Biochemist: The target is a Komagataeibacter protein related to the DNA repair protein MmcB: MHRPSAPQLQSAIRTGVSQMCRMHGWAVLHEFVLPDRRRADIMALTPQGDLLCIEIKSGLPDFRADHKWPDYLQWCDQLYFAVNQDFPRHILPKTAGLVIAATRPAAAQAATCMDCAIIRHPQRSPLAAARRRRLTLQFAMQAAERLGRVDMPQVEHAVKTALRVE

The starting design is a 69-residue minibinder: MTEEERLAADLRDRGRHFLFLRKRGADEDGPEIDYADLVDQVHAMLQADYGGKSPRLAALVEEIIAEFR

Folding the sequences together gives this model.
Amino acid sequence: MHRPSAPQLQSAIRTGVSQMCRMHGWAVLHEFVLPDRRRADIMALTPQGDLLCIEIKSGLPDFRADHKWPDYLQWCDQLYFAVNQDFPRHILPKTAGLVIAATRPAAAQAATCMDCAIIRHPQRSPLAAARRRRLTLQFAMQAAERLGRVDMPQVEHAVKTALRVE
Amino acid sequence: MTEEERLAADLRDRGRHFLFLRKRGADEDGPEIDYADLVDQVHAMLQADYGGKSPRLAALVEEIIAEFR
Repeated sequence: MHRPSAPQLQSAIRTGVSQMCRMHGWAVLHEFVLPDRRRADIMALTPQGDLLCIEIKSGLPDFRADHKWPDYLQWCDQLYFAVNQDFPRHILPKTAGLVIAATRPAAAQAATCMDCAIIRHPQRSPLAAARRRRLTLQFAMQAAERLGRVDMPQVEHAVKTALRVE
Repeated sequence: MTEEERLAADLRDRGRHFLFLRKRGADEDGPEIDYADLVDQVHAMLQADYGGKSPRLAALVEEIIAEFR
């Protein structure tokens, strides 16, 4: 049996969680830069304007090494942990939400295809209005900058491809 | 085996896996977990992945979900 590395597992969970978020109608940014310059694994923005921080934990050592996860609570309305099906979930704070990422049983599915579902919703801790405004603007600014990089590389890539053929 | 038969087998295996995960989750997480919401999430996933491929697969999704409920 081939077991994914910790980085491979984290990437698979991130992909599955992002797909789950889109099915809920939530906008998603990976590696969202917070005002304290830390990066959230996933920040989601709901149509109602709630900010959801989703932290991926690939294993027990990853969670045990993270002494700073409570600091994310000040930057979101709701905090979730996302873990695979074999994670010892009982060690996670019960006030946080929980997303389970399950490997699909069919071998034909790619290793990055995980089924993710919310099995526990967190205690909601609403952001103060000023902090919500700041974080919503940061979400928009980071999304716009990333979109700008996509637009520029598309043109550059096409030019490089045409030149390579010649 | 036809593509529809392969997808139906895949869907049945995946449905059994979700049932196993729900049962294990109830044992590990206790009664505070809202598993009715989980069933709705699984239903949406299975319809998105299988329901549009054929009327038979869409019906099979409903059959599997009825077993959860």

Where does it sit?

Structural biologist: Two binder helices cover the target's hydrophobic strand residues Ala117 to Ile119 and nearby charges, including Arg89, Arg104 and Asp115. Every structure and outcome here comes from a prediction model, with nothing measured in a lab. Each binder mutant is built on and compared with the baseline, the best design so far.

Biochemist: What does p.Asp37Tyr + p.Gln41Asp do?

Structural biologist: It ranks far lower, with no reliable pose. In the baseline's second helix, Asp37 hydrogen-bonds to target His121, and Gln41 to the backbone of target Ile118. Either bond could be costly to disturb.

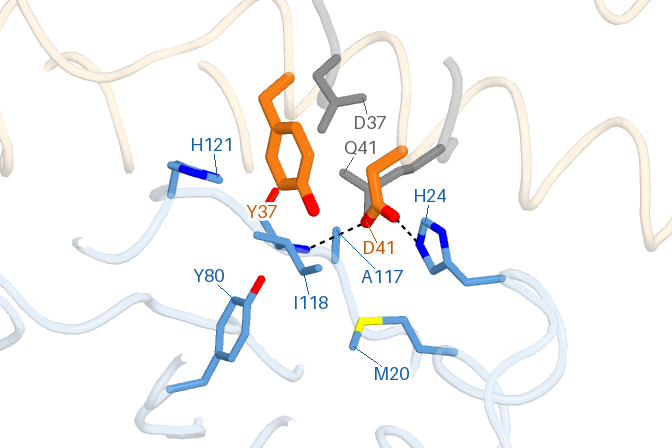
p.Asp37Tyr + p.Gln41Asp near target His24, Ile118 and His121, with old side chains gray, new ones orange and target residues blue. Only one of the repeated predictions is pictured each time, with dashes for its possible hydrogen bonds; the text counts only contacts that most of the models share.

Biochemist: And p.Gln41Trp?

Structural biologist: This also ranks far lower and cannot be placed confidently. Besides its hydrogen bond, Gln41 fits against target His24, Ala117 and Ile118, where tryptophan is probably too bulky.

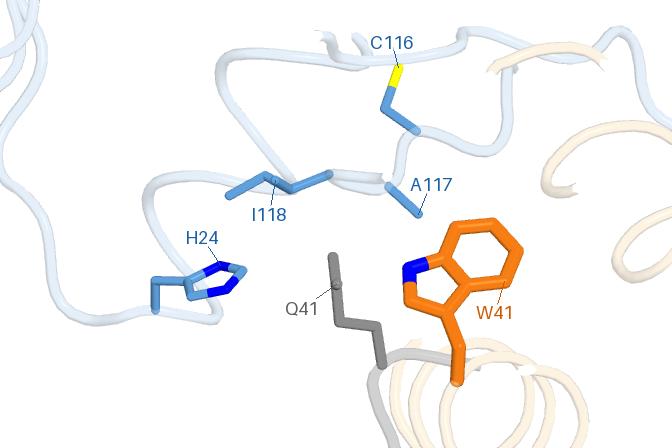
p.Gln41Trp, overlaid on the baseline pose, near target His24 and Ile118.

Biochemist: How about p.Arg14Lys + p.Asp34Ile?

Structural biologist: It ranks lower, and its placement is uncertain. Arg14, in the first helix, lies against target Arg104 and forms a salt bridge with target Asp115, while loop residue Asp34 grazes target Ile119. Lysine keeps the charge but may lack arginine's reach, though either mutation could be responsible.

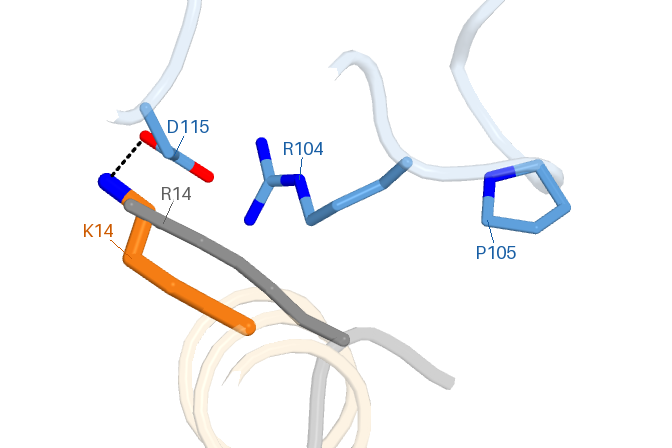
p.Arg14Lys beside target Arg104, Pro105 and Asp115.

Biochemist: And p.Glu28Tyr + p.Met45Arg?

Structural biologist: By the model, it is less likely to bind, and no clear pose emerges. Tyrosine cannot keep Glu28's salt bridge to target Arg89, and arginine puts a charge where Met45 rests on target Met23 and Asp115.

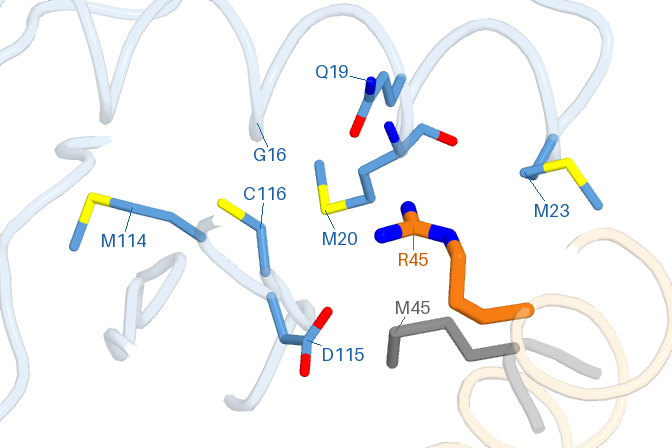
p.Met45Arg near target Met23 and Asp115.

Biochemist: What happens with p.Phe18His + p.Asp49Glu?

Structural biologist: That mutant ranks far lower, with its pose unresolved. Phe18, in the first helix, presses against target Asp115, whereas Asp49 only brushes target Arg104. The more polar ring is the likelier cause, but the pair doesn't isolate it.

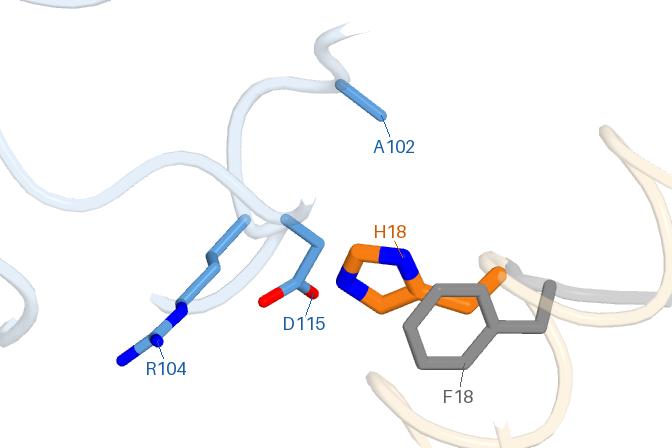
p.Phe18His, overlaid on the baseline pose, near target Ala102, Arg104 and Asp115.

Biochemist: What about p.Met45Leu?

Structural biologist: It ranks lower, without a dependable pose. Leucine is still hydrophobic, so methionine's flexible, unbranched shape may be what suits target Met23 and Asp115.

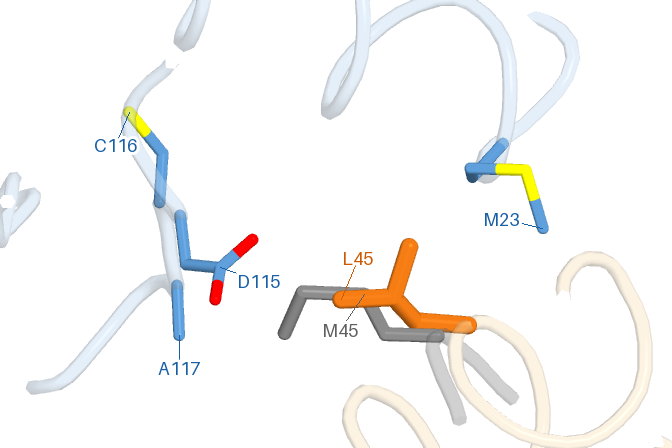
p.Met45Leu near target Met23, Asp115 and Ala117.

Biochemist: And p.Arg14Glu + p.Phe18Asn?

Structural biologist: The model finds binding far less likely and gives no trustworthy placement. Glutamate would face target Asp115 with a like charge, and asparagine removes the ring lying against that same residue.

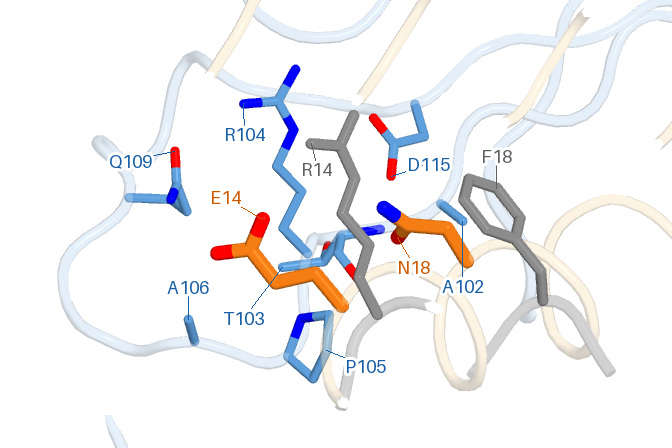
p.Arg14Glu + p.Phe18Asn, overlaid on the baseline pose, near target Ala102, Arg104 and Asp115.

Biochemist: How does p.Glu32Asp fare?

Structural biologist: It ranks about the same, so the starting design remains the baseline. Glu32, in the loop, only skims target Lys94 and Arg120; aspartate keeps the charge and still skims Arg120.

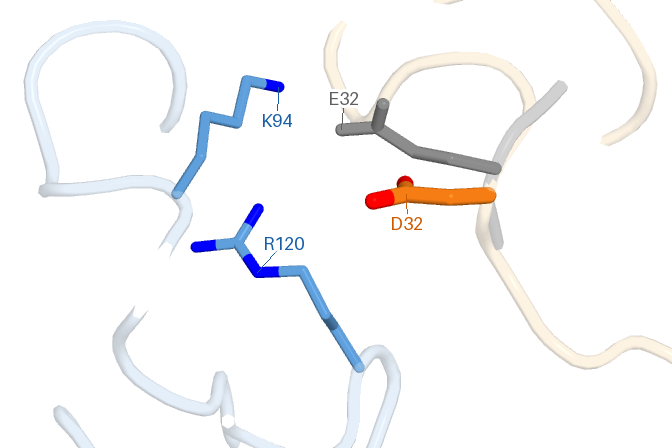
p.Glu32Asp near target Lys94 and Arg120.

Biochemist: And p.Gly25Ile?

Structural biologist: This ranks far higher and becomes the baseline. Gly25, in the first helix, hardly reaches target Arg89, whereas isoleucine nestles against target Ile100 and Ile119. It probably fills a hydrophobic gap and may steady the helix. Binder Ile33 loses contact with target Arg120, apparently an affordable loss.

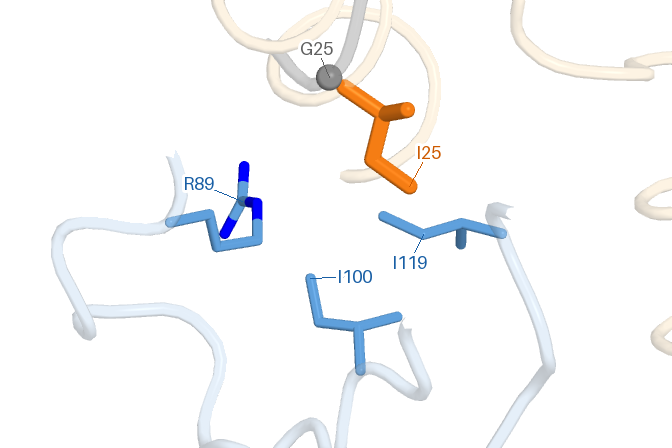
p.Gly25Ile near target Arg89, Ile100 and Ile119.

Biochemist: What does p.Phe20Ser do?

Structural biologist: It ranks lower than the new baseline. Neither side chain contacts the target consistently, so the effect seems indirect. Binder Arg24 loses its bonds to target Gln85 and Asp86, but binder Phe18 and Arg22 gain contacts, leaving no clear explanation.

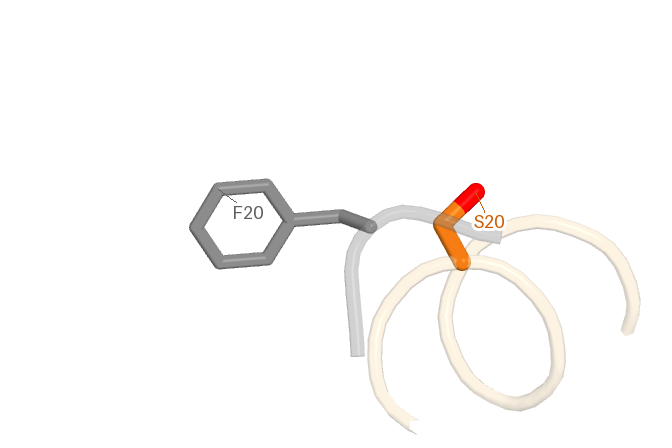
p.Phe20Ser, with no target residue close enough to draw.

Biochemist: And p.Asp13Val + p.Ile33Val?

Structural biologist: The pair ranks far lower, with no convincing pose. Asp13 normally rests on target Pro105, and loop residue Ile33 on target Ile119. Valine may suit the helix poorly at 13, or fall short at 33.

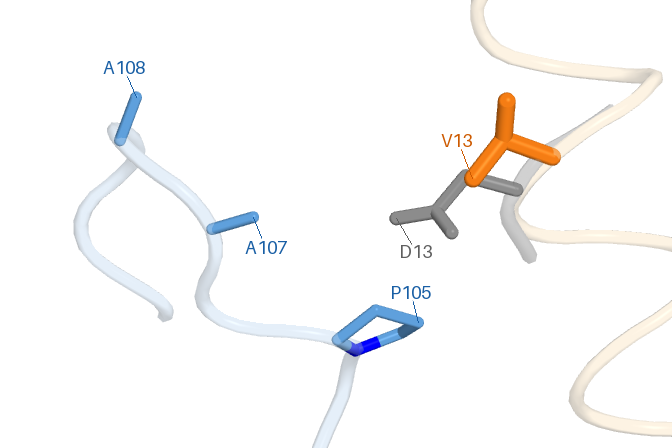
p.Asp13Val near target Pro105, Ala107 and Ala108.

Biochemist: How about p.Arg14Glu + p.Asp29Gln?

Structural biologist: Binding is predicted to be far less likely, and the pose is uncertain. The mutations remove the charge pairings of Arg14 with target Asp115 and Asp29 with target Arg89; either loss could matter.

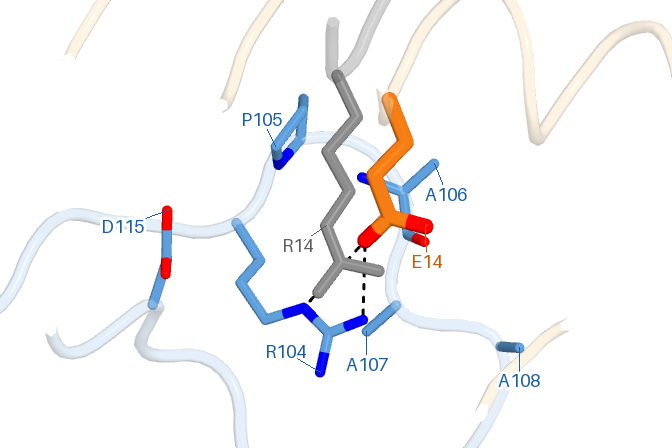
p.Arg14Glu near target Arg104, Pro105 and Asp115.

Biochemist: And p.Leu21Met + p.Asp49Asn?

Structural biologist: It ranks far lower, and the binder shifts. Leu21 lightly touches target Gln85, Ile100 and Ala102, but methionine lies against target Asp115 and Cys116. Asn49 hydrogen-bonds to the backbone of target Met23, replacing the salt bridge Asp49 makes with target Arg104 in this baseline. Binder Arg14 loses its salt bridge too, and binder His17 its bond to target Thr103's backbone. The new contacts apparently don't compensate.

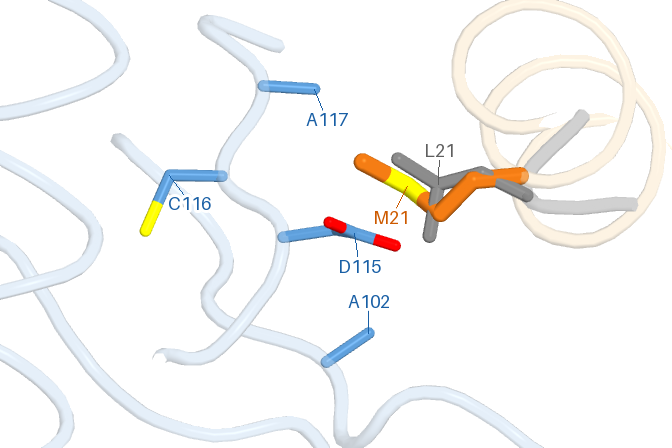
p.Leu21Met, with the old binder overlaid on the new pose, near target Asp115 and Cys116.

Biochemist: What about p.Phe18Leu?

Structural biologist: By the model, it is far less likely to bind. Leucine still meets target Asp115, but binder Arg24 loses its bonds to target Gln85 and Asp86, and binder Gln41 leaves target His24. Despite some packing gained elsewhere, the flat ring may be needed to seat the helix.

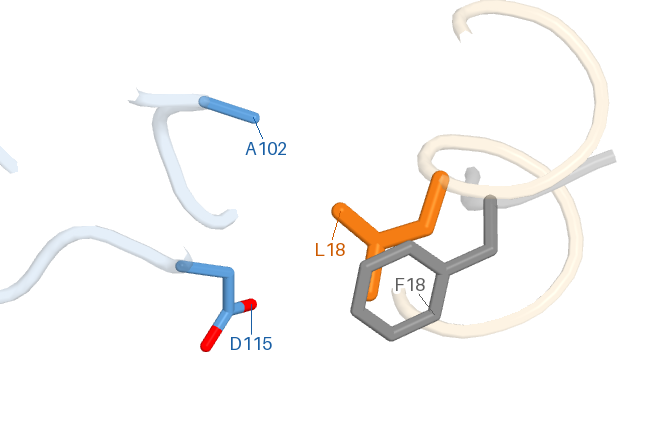
p.Phe18Leu beside target Ala102 and Asp115.

Biochemist: And p.Phe18Tyr + p.Leu38Ala?

Structural biologist: This ranks far lower and has no reliable placement. Tyrosine adds a hydroxyl to the ring beside target Asp115, while alanine trims a second-helix side chain that grazes target Ala117 to Ile119. Their effects can't be separated.

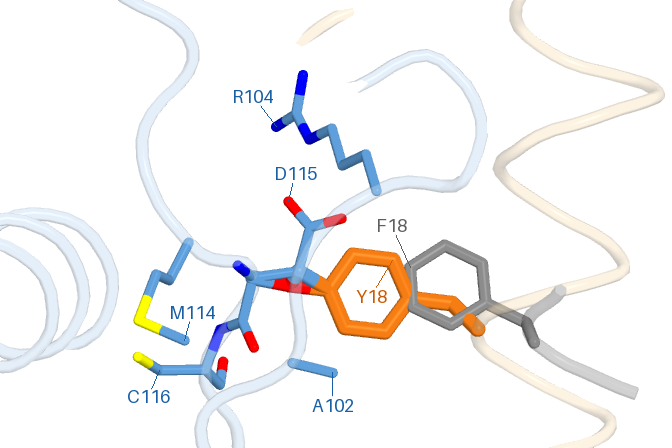
p.Phe18Tyr near target Ala102, Asp115 and Cys116.

Biochemist: What happens with p.Leu21Ile + p.Arg22Ile?

Structural biologist: It ranks higher, and both mutations join the baseline. Ile21 sits against target Gln85 and Ala102, which leucine only brushed. Ile22 just reaches target Ala117, whereas arginine had no consistent partner. Binder Phe18 gains contact with target Ala102, Cys116 and Ala117, although Arg24's bridge to target Asp86 and Gln41's contact with target His24 go. Closer first-helix packing probably helps, but neither mutation can be credited alone.

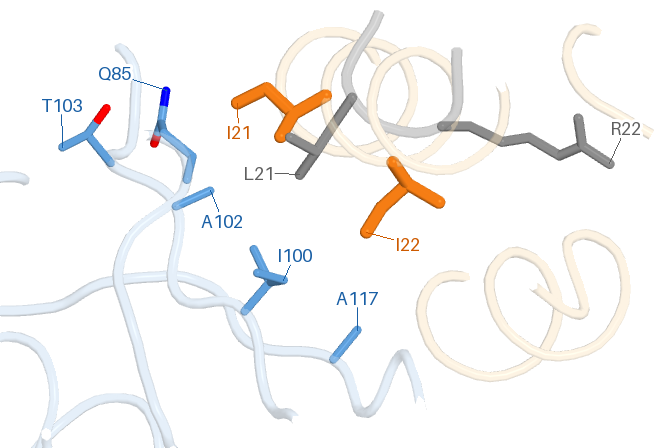
p.Leu21Ile + p.Arg22Ile near target Gln85, Ala102 and Ala117.

Biochemist: And p.Phe18Tyr + p.Ile33Trp?

Structural biologist: That mutant ranks far lower. Tyr18 keeps most of phenylalanine's packing and hydrogen-bonds to the backbone of target Ile100 and Ala117, while Trp33 extends from target Ile119 to Leu98 and Arg120. But the pose shifts: binder Gln41 loses its bond to target Ile118, and binder Met45 leaves target Asp115. The larger side chains may displace the second helix.

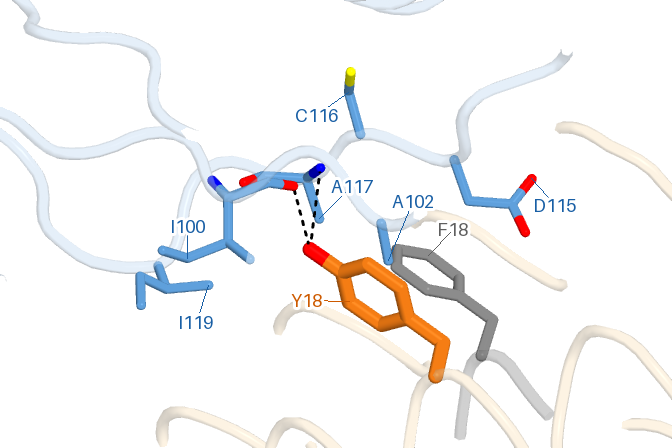
p.Phe18Tyr near target Ile100, Ala102, Asp115 and Ala117.

Biochemist: Which design is best overall?

Structural biologist: The one with p.Leu21Ile + p.Arg22Ile + p.Gly25Ile, which ranks far higher than the start and has a confidently predicted interface: MTEEERLAADLRDRGRHFLFIIKRIADEDGPEIDYADLVDQVHAMLQADYGGKSPRLAALVEEIIAEFR

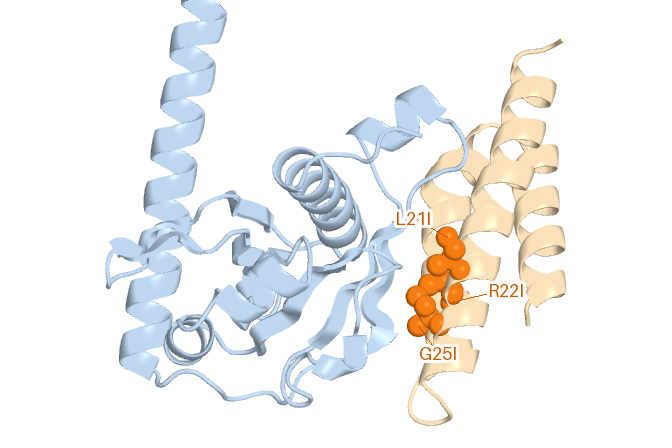
The final complex, with the target pale blue, the binder pale orange and the side chains that differ from the start as orange spheres.

Biochemist: So what does this target want from a binder?

Structural biologist: The predictions favor a hydrophobic first-helix face: Ile25 against target Ile100, Phe18 against target Ala102 and Asp115 to Ala117, and Ile21 together with Ile22. Around it, they favor keeping Arg14 paired with target Asp115, and Glu28 and Asp29 with target Arg89, though these positions change only in double mutants. Binder His17 and Gln41 hydrogen-bond to the target's backbone, binder Ile33 and Leu38 cover target Ile119, and flexible methionine suits position 45.

They disfavor leucine at 18 or 45, tryptophan at 41 and serine at 20. Mutants with a more polar residue at 18 or a reversed charge at 14 also rank far lower, as do those whose new contacts come with a shifted pose.